Mutating a nanobody against a Lactobacillus competence protein

Target, a competence protein from Lactobacillus (possibly one domain of it): MRCLMCDSKFLPEMDFRKIFSLFNDLNQKLCHSCQGKFSYVVGGCSNCQSPRVENGLCRDCRAWQKAEKILLKNTAVCYYNQAFHDLSVAYKRYGDYQMKEVLKYLASPALKNFDADYYIPIPTTQSHIKKRGYDTISEVFDGLVPLSPFLSKVDGQKSQGEKNRQERLQTPQTFYIKTSATIKTGSKILLLDDIYTTGRTLYHARNAIFTAYPNVKIESFTISR

Starting nanobody, numbered sequentially rather than by an antibody scheme: QVQLQESGGGLVQAGGSLRLSCAGSGRTSDLLQIAWFRQAPGKEREFVSSINLFAGNTVYRDSVKGRFTIARDNAANAVYLQMNSLKPEDTAVYYCAAVGPGLRLDYWGQGTQVTVSS

Predicted structure:
Amino acid sequence: MRCLMCDSKFLPEMDFRKIFSLFNDLNQKLCHSCQGKFSYVVGGCSNCQSPRVENGLCRDCRAWQKAEKILLKNTAVCYYNQAFHDLSVAYKRYGDYQMKEVLKYLASPALKNFDADYYIPIPTTQSHIKKRGYDTISEVFDGLVPLSPFLSKVDGQKSQGEKNRQERLQTPQTFYIKTSATIKTGSKILLLDDIYTTGRTLYHARNAIFTAYPNVKIESFTISR
Amino acid sequence: QVQLQESGGGLVQAGGSLRLSCAGSGRTSDLLQIAWFRQAPGKEREFVSSINLFAGNTVYRDSVKGRFTIARDNAANAVYLQMNSLKPEDTAVYYCAAVGPGLRLDYWGQGTQVTVSS
Repeated sequence: MRCLMCDSKFLPEMDFRKIFSLFNDLNQKLCHSCQGKFSYVVGGCSNCQSPRVENGLCRDCRAWQKAEKILLKNTAVCYYNQAFHDLSVAYKRYGDYQMKEVLKYLASPALKNFDADYYIPIPTTQSHIKKRGYDTISEVFDGLVPLSPFLSKVDGQKSQGEKNRQERLQTPQTFYIKTSATIKTGSKILLLDDIYTTGRTLYHARNAIFTAYPNVKIESFTISR
Repeated sequence: QVQLQESGGGLVQAGGSLRLSCAGSGRTSDLLQIAWFRQAPGKEREFVSSINLFAGNTVYRDSVKGRFTIARDNAANAVYLQMNSLKPEDTAVYYCAAVGPGLRLDYWGQGTQVTVSS
């Protein structure tokens, strides 16, 4: 095998069960050294896995609980470090196809533990999709889970005077549900994004969904936090 | 397979110190990260600290920062947790766990009791 990050040859770990599994999608695609460059999230805040926690919820989640009533639970794979920064820049800024495959590889093991009815990627703007020819988040998660691209992001050209009171709550991260969306009452939804920082983007997306479909359960997944 | 074994637990007075060790056997060369968790009676298991076995960077929950230190003992092929300035609320069963090539916490020890008396 050749490592996707350093291009060195390595022998992947062979597991007897992986050889005979019809559903074994996990192939080791990074050498051990490159796997070790990432800092893996293993615990912390009961809601978002922040290590900045004394008891139960971190400070950010306590603030969200006050503001939103219902917390958005987020699962992340790794912390945002220099290795993840370089990976993200190479993919999102320079369009490096192999770096997309590294992001997929990092996400895949944790995503297999989810059983959601809808996997909804956080969108970029329509003008950005036209410029690049693809949605960067959708491309990372495509093939890992069945995507339901039910959200669109408003281009930042809408004037302030066109916004109602609900739309003010969504500035600057304004999302809307596409007319093609069909979400069954009582469904489980997993929002997908690359980076969780304070959760603002994901809470805005969740609230856009709740406005149209109030009887759903929503969690989020990001590769980094 | 990987097996993890904690040691070093015991009874200590408040303000005292203990050193826990997490020793691995089996295919430990593939491990990426070691973490310590603890579980007090009637409470959920909680994260304490972790160390990346390559980069050496560490993560601590805020309530133990400055009191606990996680580090590698390369000669012993082990990770230790040095616990200083212990408080009664640090009383728990302490578990070590490991991230392997599956990029998840797939390996867990059986736990060691730490009891801090006032």

All structures and effects on binding below are a prediction model's estimates, not measurements.

1. True or false: the P101L variant, changed in CDR3, and the starting design are predicted to bind about equally?

Result: False; the variant is predicted to bind worse. Binder Pro101 only grazes target Glu13, Gln35 and Tyr105, and leucine finds no firm contact either. Salt bridges appear elsewhere, but binder Leu32 leaves target His32, and binder Phe47 leaves target Gly43 and Gly44. Proline's rigidity may help position the surrounding interface. The starting design remains the current lead.

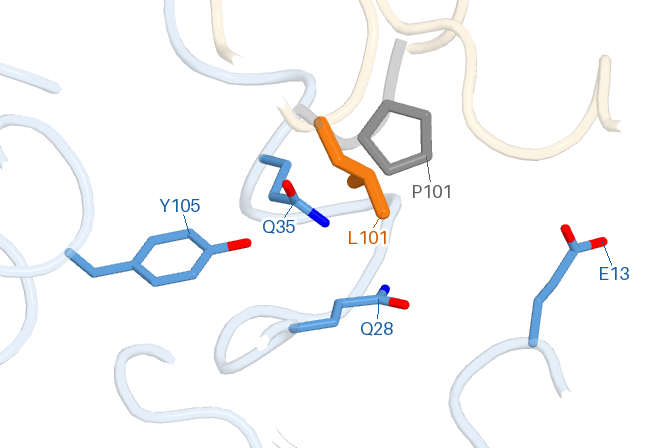
P101L, with the old side chain in gray, the new one in orange, and target Glu13, Gln28, Gln35 and Tyr105 in blue. Throughout, dashed lines are the polar contacts of just the one model drawn; the description keeps to bonds found in a majority of the models.

2. Will L32I in CDR1 and S50P in CDR2 let the binder engage the target more strongly?

Result: No, predicted binding is far weaker. Ile32 keeps leucine's packing against target Gln35 and Tyr40 but misses His32. Pro50 presses on target Val42, which serine only brushed. Meanwhile, binder Val99 loses target Tyr40, and binder Leu103 loses target Tyr105 and Leu106. Proline may distort the strand leading into CDR2, though this trial cannot separate the mutations. Neither is kept.

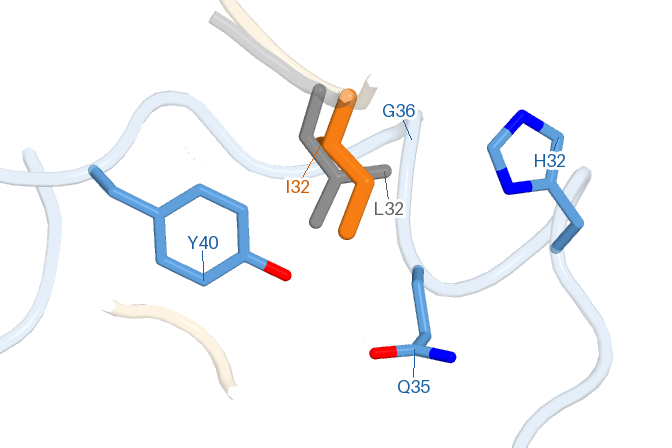
L32I with target His32, Gln35, Gly36 and Tyr40.

3. Do S50D in CDR2 and L105Y in CDR3 make this nanobody a weaker binder?

Result: Yes, far weaker in the prediction. In the current lead, Leu105 packs against target Val42 and Ser50 lies just beside that valine. The variant cannot be placed reliably, so its contacts are unknown. A charge or a bulky ring could plausibly be unwelcome around this small hydrophobic side chain. Both mutations are dropped.

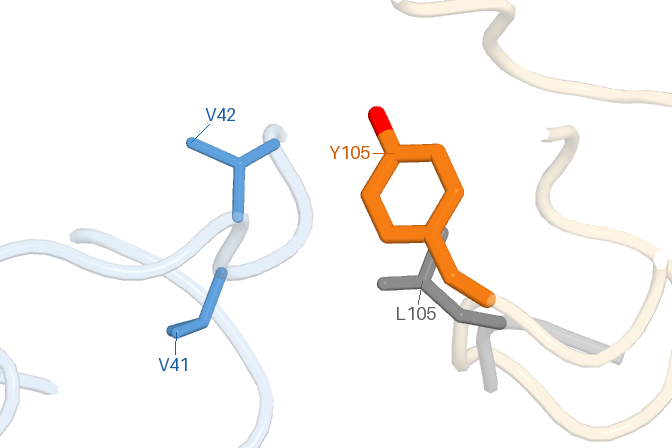
L105Y with target Val41 and Val42.

4. Does the A55L variant, changed in CDR2, outperform the current lead?

Result: Yes, it is predicted to bind better. Ala55 has no consistent contact, whereas leucine reaches target Lys37. A lysine's hydrocarbon stem offers a nonpolar surface, which may explain the gain. It comes despite losses elsewhere, including the hydrogen bond from binder Asn52 to the backbone of target Gly36. A55L is carried forward.

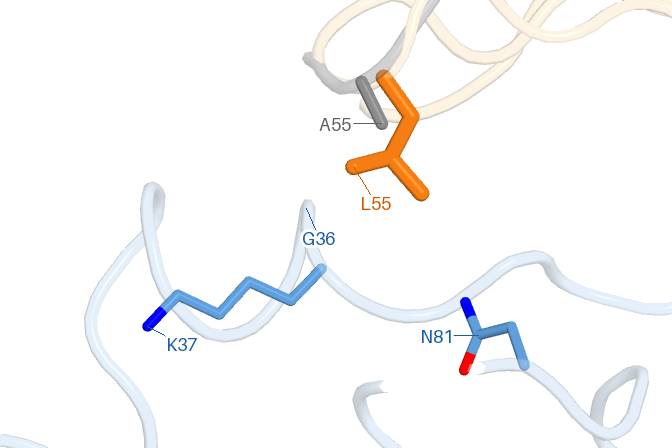
A55L with target Gly36, Lys37 and Asn81.

5. Are N52R in CDR2 and R104K in CDR3 bad news for binding?

Result: Yes, predicted binding suffers greatly. Binder Asn52 hydrogen-bonds to the backbone of target Phe38, while binder Arg104 rests on target Pro109 and hydrogen-bonds to Asn113. The model finds no dependable arrangement for the variant. Arginine may be too long at position 52, or lysine may fail to replace arginine's contacts at 104. The current lead stands.

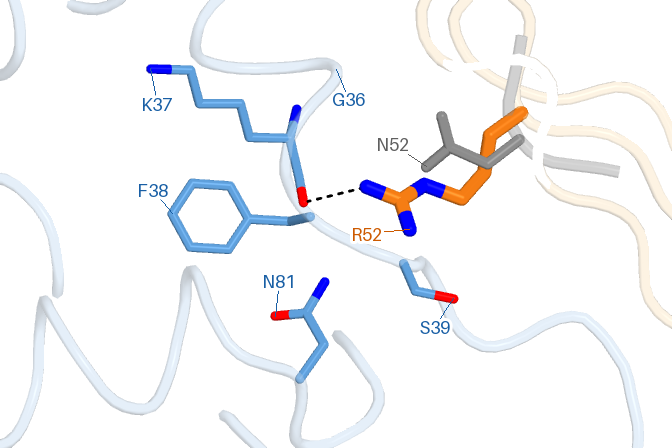
N52R with target Gly36, Lys37, Phe38, Ser39 and Asn81.

6. Is the variant with L31S in CDR1 and S50W in CDR2 better, worse or the same as the current lead?

Result: Far worse, by prediction, and its placement is uncertain. Binder Leu31 bonds to target His32 through its own backbone, which serine could in principle also do. Tryptophan, however, puts a large ring where Ser50 sits close to target Val42. Every pair so far that replaces Ser50 fares badly, suggesting a need for serine there, although none tests that position alone. Both mutations are discarded.

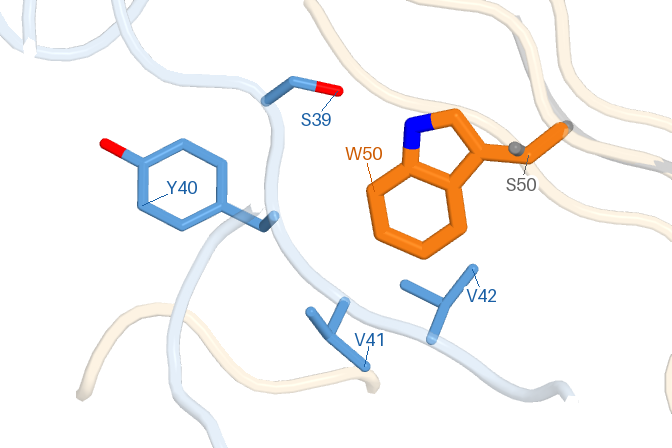
S50W, laid onto the earlier design's pose, with target Ser39, Tyr40, Val41 and Val42.

7. True or false: the variant with S29T and Q33W, both in CDR1, is predicted to bind about as well as the current lead?

Result: False; it is predicted to bind far worse. Binder Ser29 uses its backbone to bond to target His32, while binder Gln33 both packs against target Tyr40 and hydrogen-bonds to its backbone. No trustworthy complex emerges for the variant. Threonine is a mild change, so trading glutamine's slim amide for tryptophan seems the likelier cause. Neither mutation is retained.

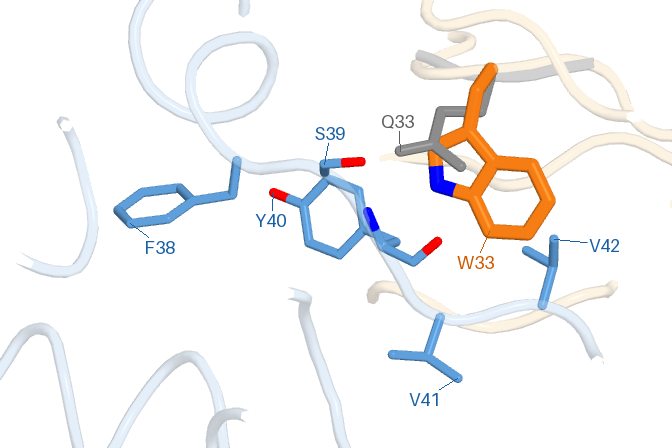
Q33W, laid onto the earlier design's pose, with target Phe38 through Val42.

8. Will F54Y and L55G, both in CDR2, let the binder engage the target more strongly?

Result: No, less strongly in the model. Tyr54 keeps phenylalanine's contacts with target His32 and Gly36 but loses Ser33. Gly55 has no side chain to lay against target Lys37 and only skims Gly36. Losing the leucine that helped in trial 4 is a reasonable explanation, though the tyrosine may contribute. The current lead is unchanged.

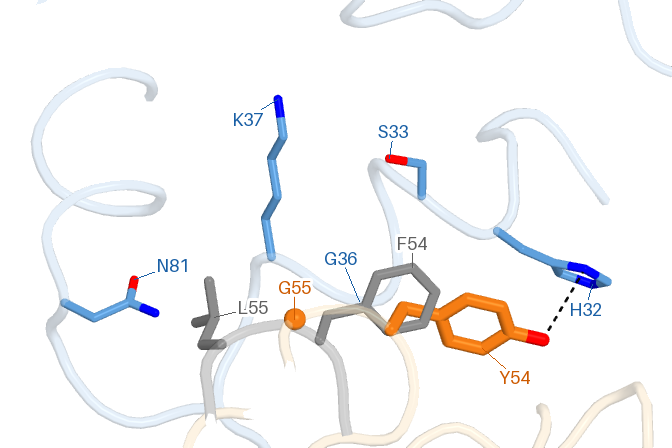
F54Y and L55G with target His32, Ser33, Gly36 and Lys37.

9. Do N52Q and F54K, both in CDR2, make this nanobody a weaker binder?

Result: No, it is predicted to be a stronger one. Gln52 keeps asparagine's hydrogen bond to the backbone of target Phe38, also bonds to that of Gly36, and packs against Ser39. Lys54 gives up the ring's packing on target His32, stays against Gly36, and hydrogen-bonds to the side chain and backbone of Ser33. Flexible polar side chains seem to suit this stretch of accessible backbone, though neither mutation can be credited alone. Both join A55L in the current lead.

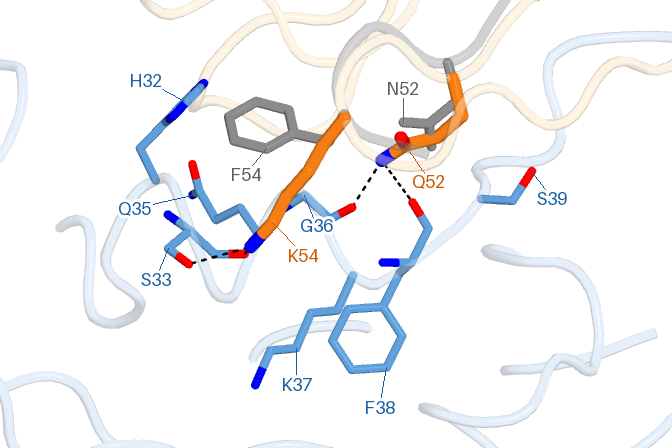
N52Q and F54K with target His32, Ser33, Gly36, Phe38 and Ser39.

10. Does the variant with Q33N in CDR1 and Q52S in CDR2 outperform the current lead?

Result: No, it is predicted to underperform by a wide margin. Both mutations shorten side chains that bond to the target's backbone: Gln33 at target Tyr40, and Gln52 at target Gly36 and Phe38. The variant has no reliable docking position. Its side chains are still polar but may be too short to span those gaps. Both glutamines stay.

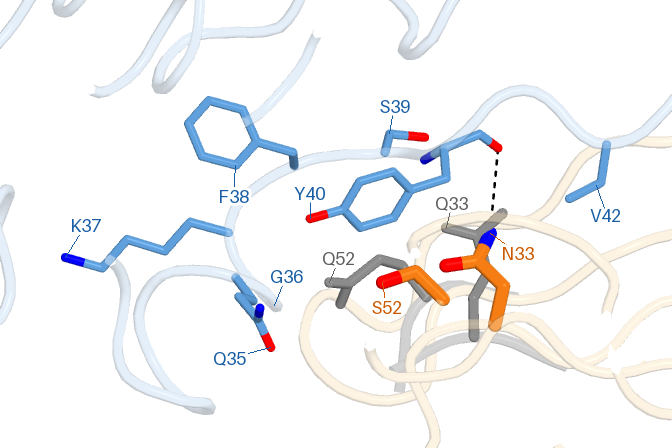
Q33N and Q52S with target Gly36, Phe38, Ser39 and Tyr40.

11. Is G102P, in CDR3, bad news for binding?

Result: No, it is predicted to be neutral. Glycine and proline alike make only glancing contact with target Pro109. Binder Pro101 loses its backbone hydrogen bond to target Gln35, while binder Asp30 and Leu32 gain contact with target His32, and binder Gln52 with the backbone of target Lys37. These shifts may cancel out. G102P is not adopted.

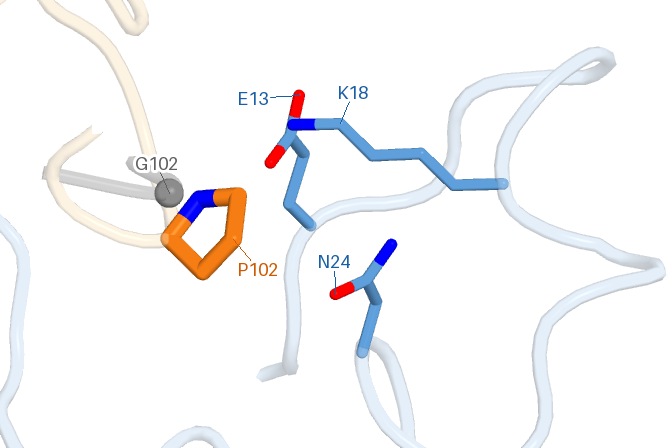
G102P with target Glu13, Lys18 and Asn24.

12. Is the Q52Y variant, changed in CDR2, better, worse or the same as the current lead?

Result: Its predicted binding is worse. Tyrosine packs against target Ser39 and Tyr40 and bonds to the Tyr40 backbone, but forfeits glutamine's bonds to Gly36 and Phe38. Binder Val59 also loses target Pro51 and Tyr79, and binder Phe47 loses target Gly44. The ring may push this side of the nanobody away. Gln52 stays.

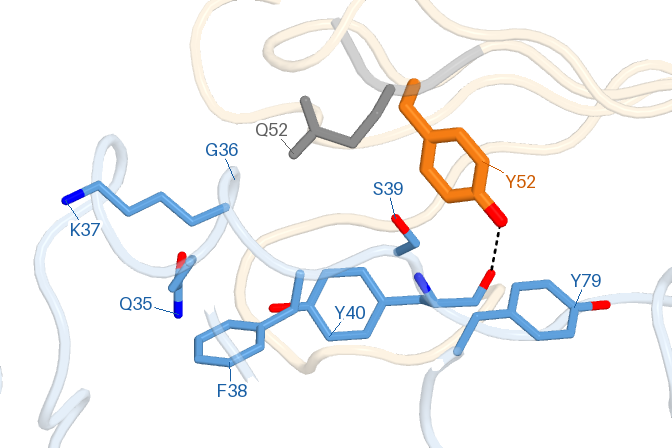
Q52Y with target Gly36, Phe38, Ser39, Tyr40 and Tyr79.

13. True or false: the variant with L32I in CDR1 and L105I in CDR3 is predicted to bind about as well as the current lead?

Result: True, the predictions are about equal. Like the leucines they replace, Ile32 lies against target Gln35 and Tyr40, and Ile105 against target Val42. Both sites seem to accept a similarly sized hydrophobic side chain. This also points toward S50P as the problem in trial 2, although the background differs. The leucines are retained.

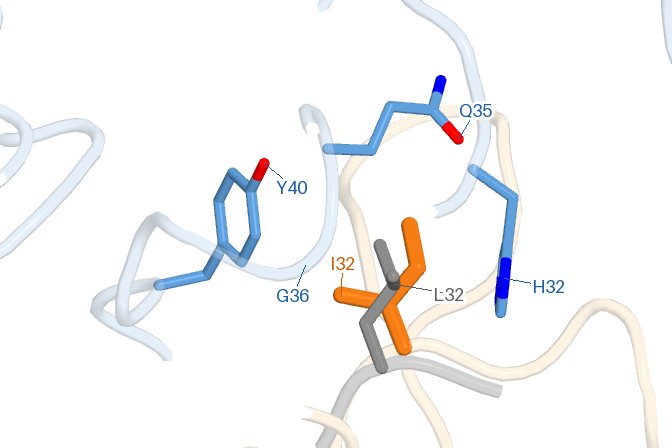
L32I with target His32, Gln35, Gly36 and Tyr40.

14. Will G102T, in CDR3, let the binder engage the target more strongly?

Result: Yes, more strongly in the model. Threonine brushes target Pro109, as glycine does, and just reaches Lys18, contacts too faint to explain the gain. Elsewhere, binder Leu32 gains packing on target His32, and binder Gln52 and Lys54 engage target Lys37 as Leu55 releases it. The benefit may therefore be indirect. G102T is kept.

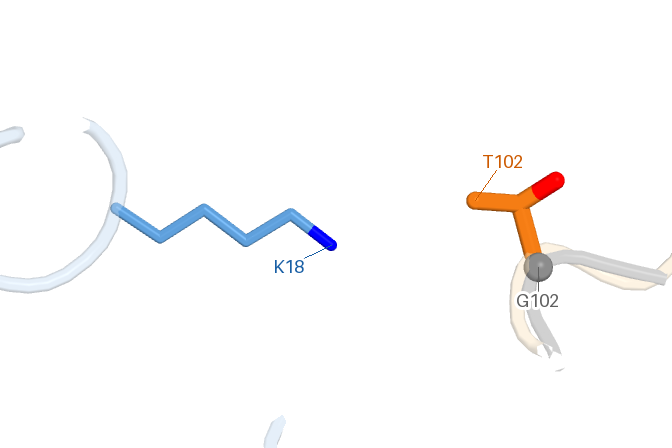
G102T with target Lys18.

The best design carries N52Q, F54K, A55L and G102T. It is predicted to bind far better than the start, with a confidently modelled interface.

Final sequence: QVQLQESGGGLVQAGGSLRLSCAGSGRTSDLLQIAWFRQAPGKEREFVSSIQLKLGNTVYRDSVKGRFTIARDNAANAVYLQMNSLKPEDTAVYYCAAVGPTLRLDYWGQGTQVTVSS

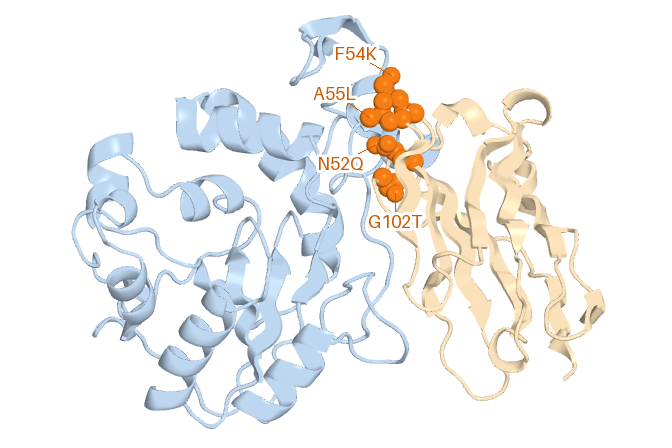
The final complex, with the target in pale blue, the binder in pale orange, and side chains that differ from the start as orange spheres.

What does this target want from a binder?

The predictions favor polar side chains that reach the target's backbone from Gly36 to Tyr40, with glutamine the best tried at binder positions 33 and 52. Alongside Gln52, binder Lys54 suits target Ser33. Leucine at binder position 55 and threonine at 102 each help when introduced, though neither makes firm contact in the final model.

Hydrophobic packing surrounds these bonds. Binder Leu32, Val99 and Leu103 cover target Tyr40, while binder Phe37, Phe47 and Leu105 cover target Val42, and isoleucine appears acceptable at 32 and 105. The CDR1 backbone holds target His32, and framework Val59 and Arg61 through Ser63 meet the target loop from Pro51 to Glu54.

The predictions disfavor leucine at binder position 101 and tyrosine at 52. With less certainty, because the mutations come in pairs, they also argue against replacing Ser50, shortening or enlarging the glutamines at 33 and 52, and placing glycine at 55 or tyrosine at 105.